The starting design was a nanobody (VHH) of 121 residues, modelled against the Treponema outer membrane protein assembly factor BamD, or possibly one domain of it. All structures and outcomes here were computed, and none was measured in an assay.

Target sequence: MKVTSIKKIFITLALAAVFASCASTPKEIPQDLTAQELIQKGQTEFENGRYKASLRYYNAVTERFAGEPAVYVEATYEIGHLFMKQKKYDKAEAVFQDLIDLYAAAQPGTLPGSYRKLSELEMEKIQAKKQ

Starting design: QVQLVESGGRLVQTGGSLRLSCAASGDTSGTVIMGWFRQAPGKEREFVAAILSRTGLTYYADSVAGRFTISRDNAKNTVALQMNSLKPEDTAIYYCAAVVRLPSGPVTYYWGQGTQVTVSS

The two are predicted to dock like this:
């Protein structure tokens, strides 16, 4: 009986130290993650239905890697797609139209071409849903 | 027509900071992107930063990413460029730009007069 009580005390102290460490760590996305790691984490959260967390990861890509056209337009497209899955069509429309306008303003060949067409197709889907 | 007026350009030391401002007036209803471009002596005008009107998402040239921050004042059609860790190669005339979608479908640019930024070593 007394040996069991000592073991419970050690387990409790270890758990308290773990919880204190976790509790003192802010819920910030690590600054050392690569764009690809952030995109993968965004996709994983999306697949698990955690849409707020997914959005946080994709926003981190657009904020931290705005000088990298390929990852920027990919993450921005995924934000729009995330709103499409939630049936938030007005928000999705804002994202896809902003992307289309970015492509219209950019010099040819400075942005990956695939996300312009994908965004246009999503806009067509949104228009069909509004009718 | 959109009218743009830049302010804030001056001489600063390498490593210094500077904030540019751009006030937009006139018919701003068709504006889809606000941004900054720059032109150094003997070079073509180049993209610096943009903010997308609908979402507020920002986009930067690789050469300034992490050092410059574009923002929009909710009070109205004012955009700013916070420039940190300035380098001599940032020396240029900085132009505010508004990208406007015309009813006919294409976009067009409106430009301010430019403001001179000089970064000394």
């Amino acid at each position: 009986m007394k040996v069991t009580s000592i073991k419970k005390i050690f387990i409790t102290l270890a758990l308290a130290a773990v919880f204190a460490s976790c509790a003192s760590t802010p819920k910030e996305i690590p600054q050392d993650l690569t764009a690809q790691e952030l995109i993968q984490k965004g996709q994983t959260e999306f697949e698990n239905g955690r849409y707020k967390a997914s959005l946080r990861y994709y926003n981190a890509v657009t904020e931290r890697f705005a000088g990298e056209p390929a990852v920027y337009v990919e993450a921005t497209y995924e934000i729009g797609h995330l709103f499409m899955k939630q049936k938030k069509y007005d928000k999705a429309e804002a994202v896809f139209q902003d992307l289309i306008d970015l492509y219209a303003a950019a010099q040819p060949g400075t942005l990956p071409g695939s996300y312009r067409k994908l965004s246009e197709l999503e806009m067509e889907k949104i228009q069909a849903k509004k009718q | 027509q959109v009218q743009l007026v830049e302010s804030g350009g001056r001489l600063v030391q390498t490593g210094g900071s500077l904030r540019l401002s751009c006030a937009a007036s006139g018919d701003t209803s068709g504006t889809v992107i606000m941004g900054w471009f720059r032109q150094a002596p003997g070079k073509e005008r180049e993209f610096v930063a943009a903010i997308l009107s609908r979402t507020g998402l920002t986009y930067y040239a690789d050469s300034v990413a992490g050092r410059f921050t574009i923002s929009r004042d909710n009070a109205k059609n004012t955009v700013a460029l916070q420039m940190n860790s300035l380098k001599p190669e940032d020396t240029a005339i900085y132009y505010c730009a508004a990208v406007v979608r015309l009813p006919s479908g294409p976009v067009t640019y409106y430009w301010g007069q430019g403001t001179q930024v000089t970064v000394s070593s």

Numbering runs sequentially along each chain and follows no antibody scheme. The binder sat on a largely helical surface. In its CDR2, L52, R54 and T55 gathered around target D98, with R54 forming salt bridges to target D98 and D101. Binder T58, Y59 and framework Y60 met the patch around target A66 and Y72. In CDR1, V32 and I33 rested on target D101 and L102, respectively. In CDR3, R101 paired with target D101, while V99, V107 and Y109 met target A104 and A105.

Each mutant was made from the best design so far, called the reference, and judged against it.

## Mutant 1: V32 and Y109

With V32→I and Y109→F in place, the binder was predicted to bind far worse. V32 in CDR1 had rested against target D101, and Y109 in CDR3 had hydrogen-bonded to the backbone of target A105. The mutant could not be placed reliably, so its contacts were unknown. The added bulk or the missing hydroxyl could have been responsible.

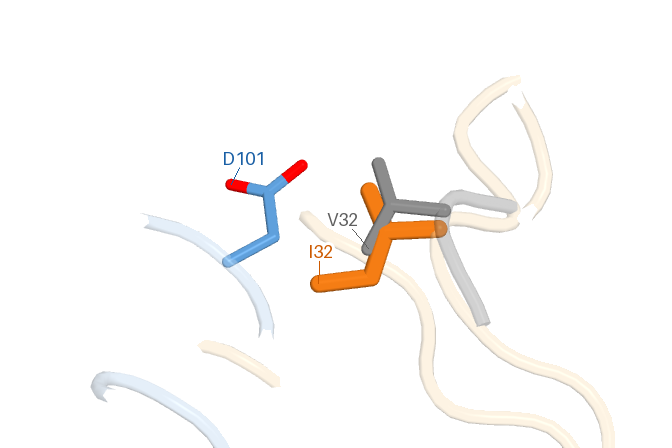
V32→I beside target D101, with the old side chain gray, the new one orange and the target's residues blue. Only one of the repeated predictions is pictured each time, with dashes for its possible hydrogen bonds; the discussion ignores those that don't recur across predictions.

## Mutant 2: P106

The computed consequence of P106→D was a gain in binding. Neither residue at this CDR3 position held a lasting contact with the target, so the contacts offered no explanation. Replacing proline frees the backbone, which may have let the loop settle differently. This mutant became the reference.

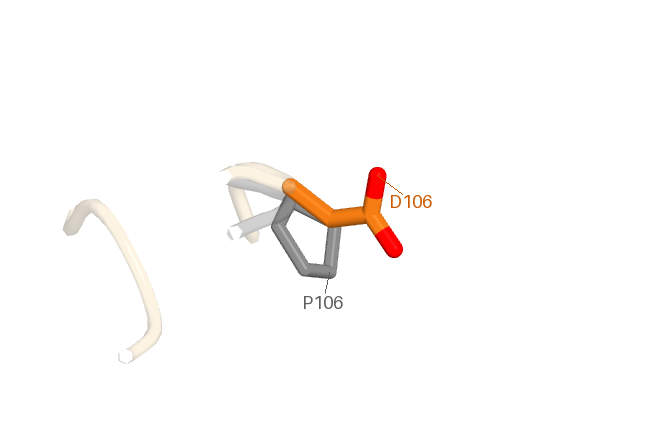
P106→D, with no target residue near enough to draw.

## Mutant 3: R101

The sequence containing R101→S bound about as tightly as the reference in the prediction. The CDR3 arginine had formed a salt bridge with target D101, and serine made no stable contact in its place. The bridge apparently added little, as can happen when charged groups are nearly as well satisfied by water. The reference kept R101.

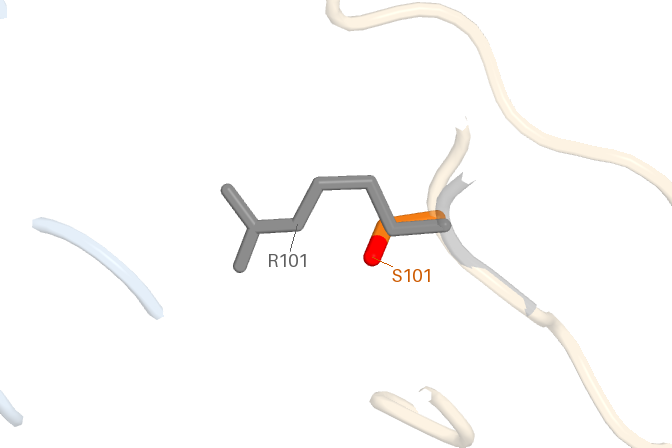
R101→S, with the old binder overlaid on the new pose and no target residue within drawing range.

## Mutant 4: V32 and I33

The predicted effect of V32→Y and I33→D was a large reduction in binding. Both CDR1 residues had lain against target D101 in the reference, and the mutant had no dependable pose. Aspartate could have repelled that acidic residue, and tyrosine could have been too large for the space valine filled. Neither edit was tested alone.

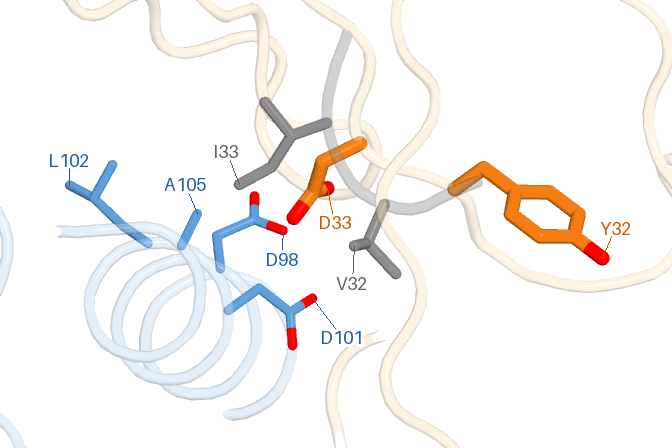
I33→D and V32→Y near target D98, D101, L102 and A105.

## Mutant 5: G30, V107 and Y109

Carrying G30→S, V107→I and Y109→F, the design was predicted to be a stronger binder. Position 30 in CDR1 stayed out of steady contact. In CDR3, I107 rested on target A104 as valine had, and F109 traded the tyrosine's hydrogen bond for packing against target A105. Binder I33 also gained contact with target L102.

Alanines offer a small nonpolar surface that isoleucine and phenylalanine could plausibly cover well, though no single edit could be credited. The result also cast suspicion on V32→I in mutant 1, since Y109→F was tolerated here, albeit in a different background. All three edits entered the reference.

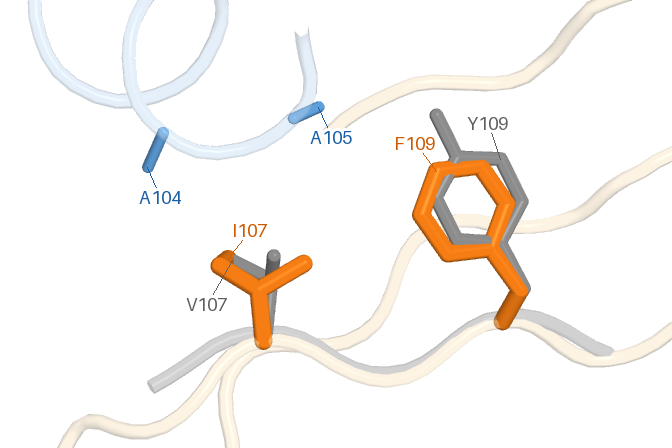
V107→I and Y109→F beside target A104 and A105.

## Mutant 6: L57 and I107

The variant with L57→V and I107→R was expected to bind much more weakly than the reference. L57 in CDR2 had only grazed target T62, Y72 and T76, while I107 had rested on target A104. No reliable pose emerged. A long, charged arginine seemed a poor partner for alanine, but shortening position 57 may also have mattered.

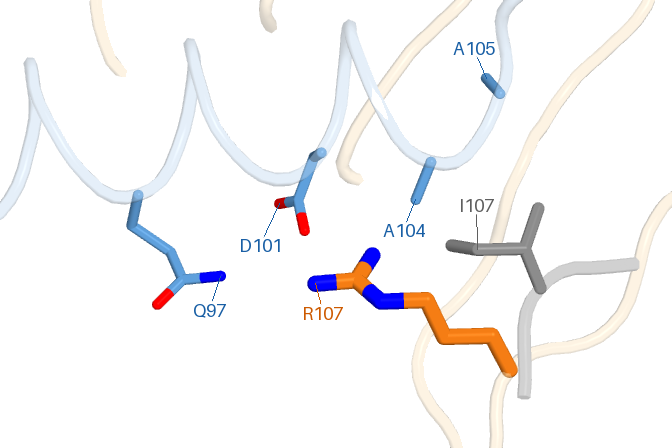
I107→R, overlaid on the earlier design's pose, near target Q97, D101, A104 and A105.

## Mutant 7: L52, T58 and Y59

With L52→H, T58→V and Y59→W, modelled binding was far worse. In the reference's CDR2, L52 had lain against target D98 and L102, and the backbone of T58 had hydrogen-bonded to target Y72. Y59 had nestled among target P69, Y72, L102 and L111. The mutant's placement was uncertain. A polar histidine or a larger tryptophan could each have disturbed this largely nonpolar packing.

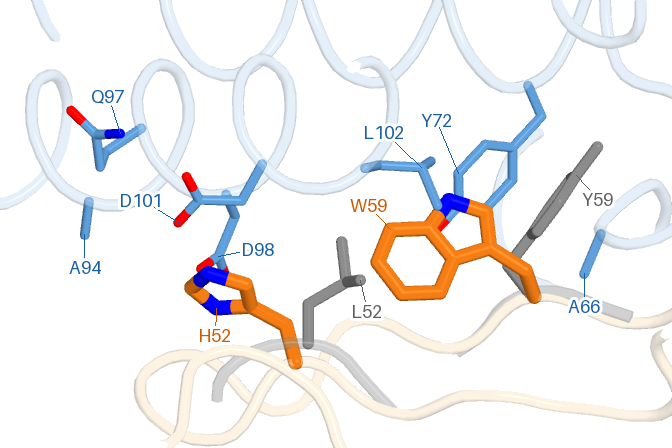
Y59→W and L52→H, overlaid on the earlier design's pose, among target A66, Y72, A94, Q97, D98, D101 and L102.

## Mutant 8: S53

S53→L brought a large loss in predicted binding. Serine and leucine at this CDR2 position both merely brushed target D98, so the contacts did not account for the loss. The larger side chain may have unsettled the loop between L52 and R54. The reference kept S53.

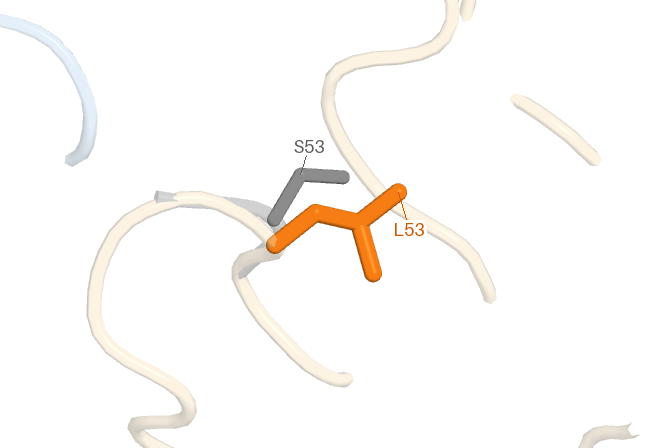
S53→L, with no target residue close enough to show.

## Mutant 9: M34

The sequence containing M34→F was modelled as binding much more loosely. Neither side chain at this CDR1 position engaged the target consistently. The position usually points into a nanobody's core, so a rigid ring replacing flexible methionine might have altered the support under the loops. The reference kept M34.

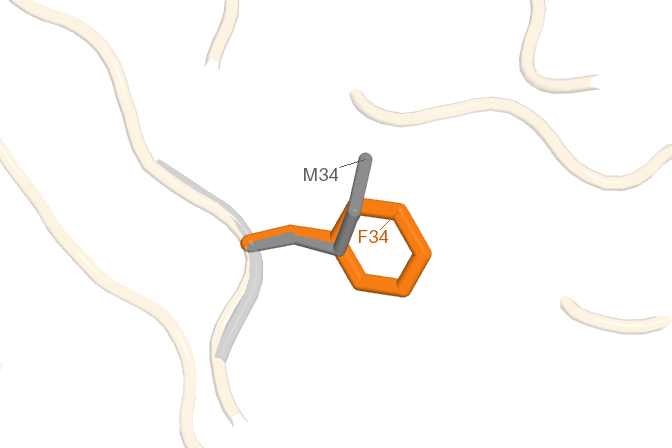
M34→F, with no target residue within drawing range.

## Mutant 10: R54, Y59 and I107

The computed effect of R54→I, Y59→D and I107→W was a steep reduction in binding. R54 had lain along target A94, Q97 and D98, with a backbone hydrogen bond to D98. Y59 had occupied the patch around target Y72 and L102, and I107 had covered target A104. The mutant found no trustworthy pose. It removed a positive charge near acidic residues, put a negative one in a nonpolar patch and added bulk to CDR3, any of which might have sufficed.

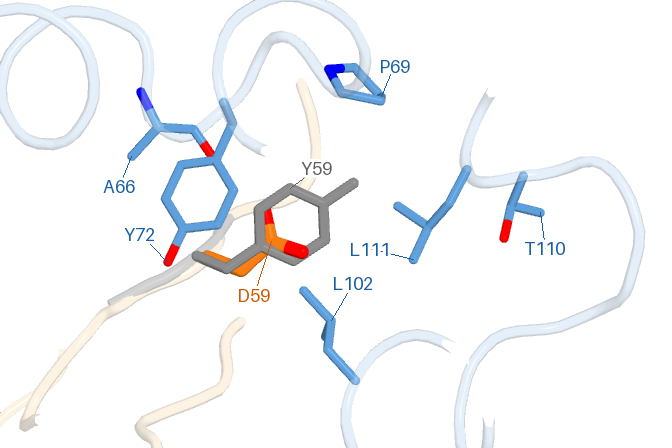
Y59→D, overlaid on the earlier design's pose, near target A66, P69, Y72, L102, T110 and L111.

## Mutant 11: M34 and S53

Carrying M34→F and S53→L together, the design was predicted to bind more strongly, although each edit alone had been far worse against the same reference. F34 still made no lasting target contact, L53 still only skimmed target D98, and binder I33 lost its contact with target L102.

The contacts did not explain the gain. One possibility was that the two side chains accommodated each other within the binder, arranging CDR1 and CDR2 in a way neither could alone. Both edits entered the reference.

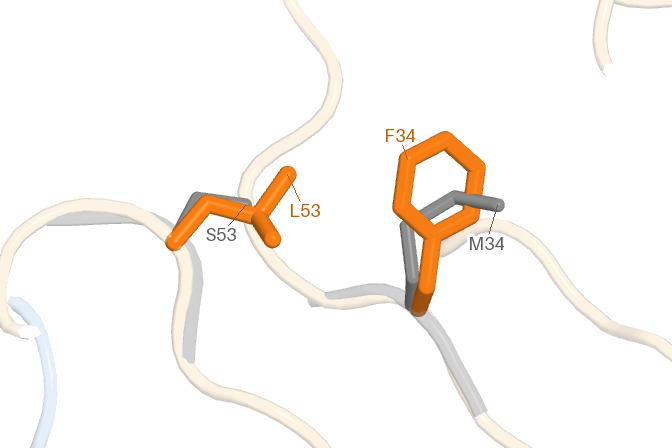
S53→L and M34→F, with no target residue near enough to draw.

## Mutant 12: T28, L53 and F109

The variant with T28→I, L53→S and F109→Y was expected to bind far more weakly. Position 28 in CDR1 had no steady contact either way, and position 53 stayed at the fringe of target D98. Y109 exchanged packing on target A105 for the earlier backbone hydrogen bond. Restoring serine left F34 without L53, the combination that had fared badly in mutant 9. That was a plausible cause, though the other edits could have contributed.

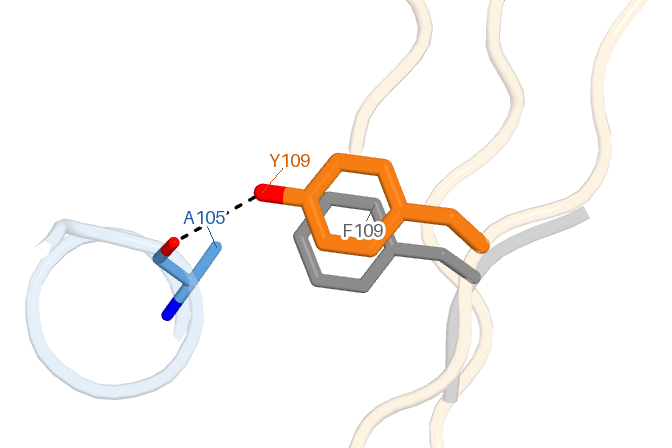
F109→Y beside target A105.

## Mutant 13: L53

With L53→F in place, the binder was predicted to bind far worse. Phenylalanine made the same glancing contact with target D98 as leucine, leaving the loss unexplained at the interface. Alongside F34, both a smaller and a larger residue had now fared poorly here, suggesting a specific fit for leucine within the binder.

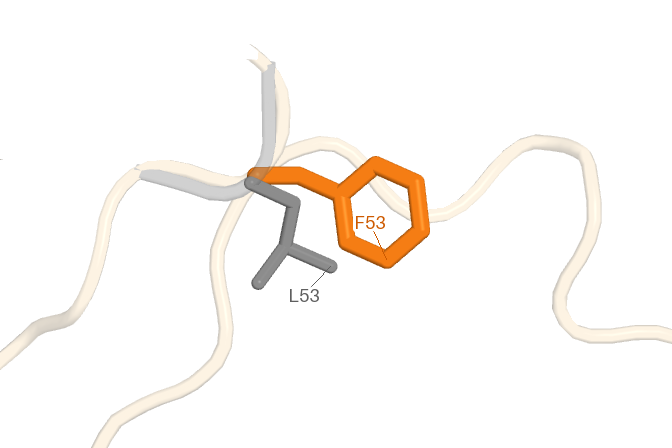
L53→F, with no target residue close enough to show.

## Mutant 14: I33 and I107

I33→F and I107→A led to a large loss in computed binding. In the reference, I33 had pressed against target D101 and I107 against target A105. The mutant could not be positioned with confidence. The ring may have crowded the CDR1 contact, while alanine may have been too short to preserve the CDR3 one.

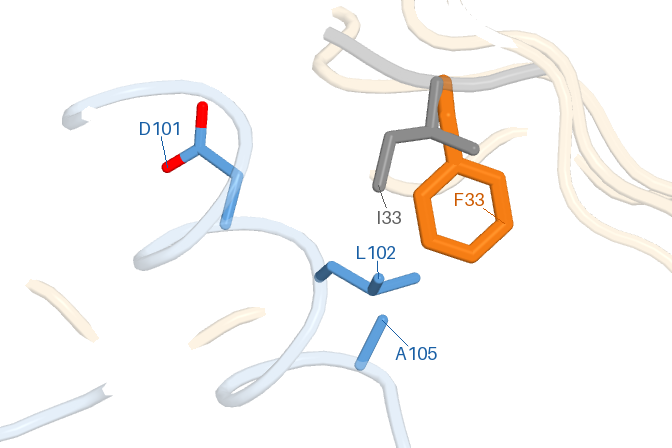
I33→F near target D101, L102 and A105.

## Mutant 15: I107 and F109

The sequence containing I107→V and F109→D bound much more loosely in the prediction. Both original residues had covered target A105. V107 rested on target A104 instead, and D109 made no stable contact. Valine had served in earlier references, so aspartate, a poor match for a methyl group, was the likelier cause, although it was not isolated.

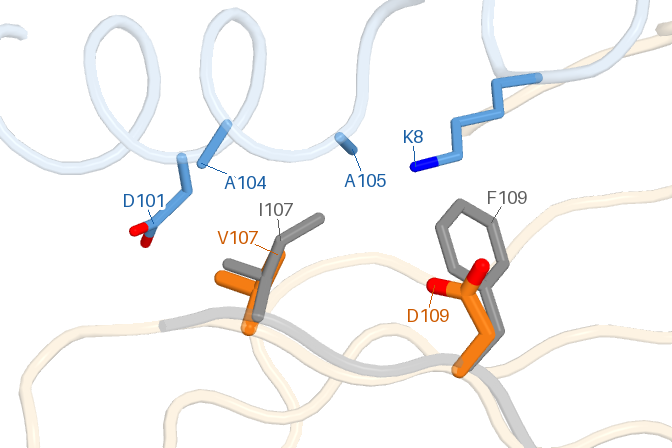
I107→V and F109→D, with the old binder overlaid on the new pose, near target K8, D101, A104 and A105.

## Mutant 16: R54, T55 and L57

The modelled effect of R54→K, T55→N and L57→F was a sharp reduction in binding. R54 had formed salt bridges with target D98 and D101. T55 had rested on target A94 and V95 and hydrogen-bonded to D98 through backbone and side chain. L57 had lightly touched target T62, Y72 and T76.

No dependable pose was found. Lysine keeps the charge but lacks arginine's broad hydrogen-bonding group, and asparagine lacks threonine's methyl. These seemingly mild edits may have spoiled a precise fit, though the ring at 57 could also have been responsible.

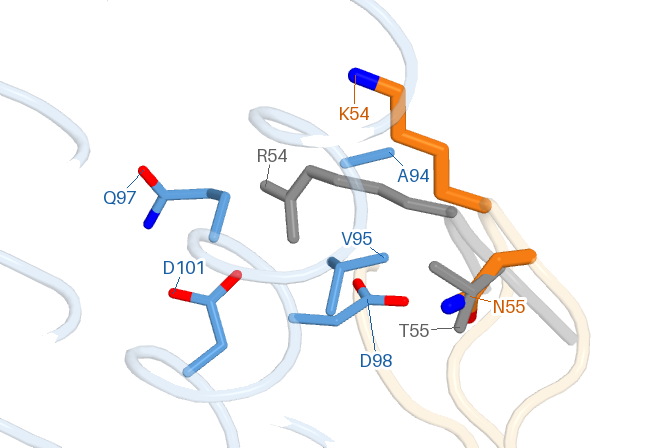
R54→K and T55→N near target A94, V95, Q97, D98 and D101.

## Mutant 17: I33 and L57

Carrying I33→V and L57→Y, the design was predicted to be a weaker binder. The pose shifted, and V33 met target A105 where isoleucine had met D101. Y57 went beyond leucine's light touch, lying against target A66, Y72 and L102 and hydrogen-bonding to the A66 backbone. Binder F47 gained contact with target Q107, and binder Y59 with target P69 and A106.

However, binder R54 lost its packing on target A94 and Q97 and its backbone hydrogen bond to D98. The new contacts apparently did not make up for that loosened hold.

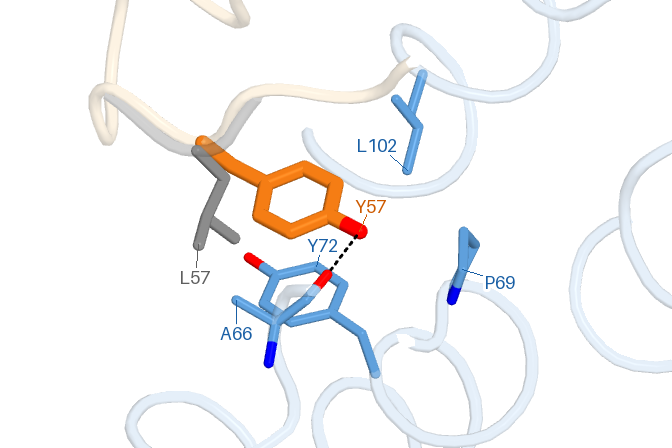
L57→Y, with the old binder overlaid on the new pose, near target A66, P69, Y72 and L102.

## Mutant 18: F109

The F109→I variant was expected to bind more weakly than the reference. Phenylalanine had packed against target A105, whereas isoleucine scarcely reached it. Nonpolar character alone seemed insufficient, and the ring's reach and breadth probably mattered.

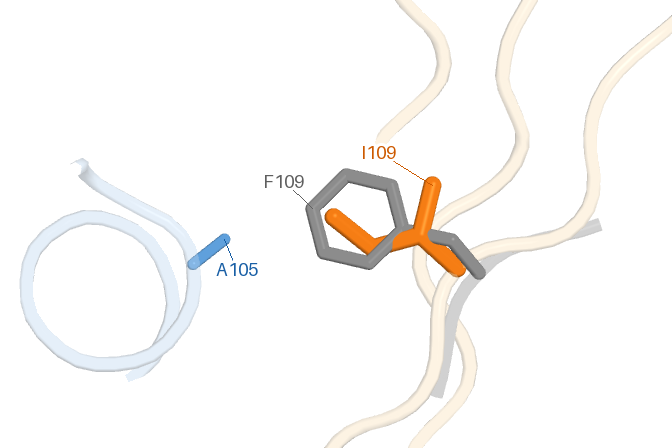
F109→I beside target A105.

## The resulting design

The best design was mutant 11, which carried G30→S, M34→F, S53→L, P106→D, V107→I and Y109→F. It was predicted to bind far better than the start, with a confidently modelled interface.

Final design: QVQLVESGGRLVQTGGSLRLSCAASGDTSSTVIFGWFRQAPGKEREFVAAILLRTGLTYYADSVAGRFTISRDNAKNTVALQMNSLKPEDTAIYYCAAVVRLPSGDITFYWGQGTQVTVSS

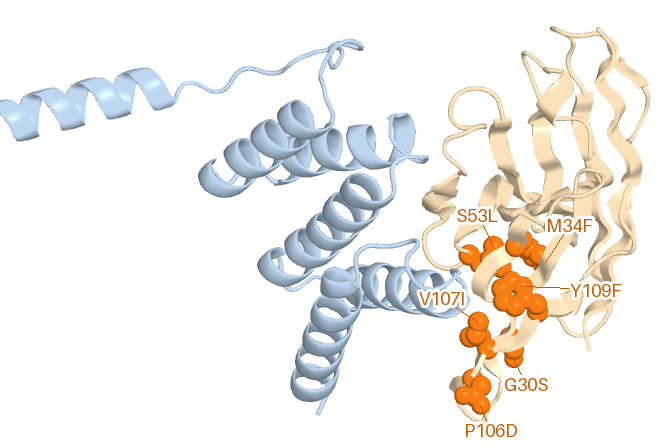
The whole final complex, with the target pale blue, the binder pale orange and the side chains that differ from the start as orange spheres.

## What the target wants

The predictions favored keeping the CDR2 hold on the helix bearing target D98. Binder R54 supplied charge for target D98 and D101, T55 combined hydrogen bonding to D98 with packing on A94 and V95, and L52 covered D98 and L102. Binder Y59 supplied a ring for target Y72, L102 and L111, flanked by backbone hydrogen bonds from T58 and Y60. These preferences were inferred from contacts and combined edits. The salt bridge from binder R101, tested alone, appeared dispensable.

Around target A104 and A105, the predictions favored nonpolar cover from binder V99, I107 and F109, with the ring at 109 preferred to isoleucine. Against target D101, they favored keeping the compact, branched binder residues V32 and I33. Away from the main contacts, they favored binder D106, and F34 with L53 only as a pair.

Mutants fared poorly in the predictions when they included charge at binder positions 33, 59, 107 or 109, extra bulk at 32 or 33, or new contacts gained at the expense of R54's hold on the target.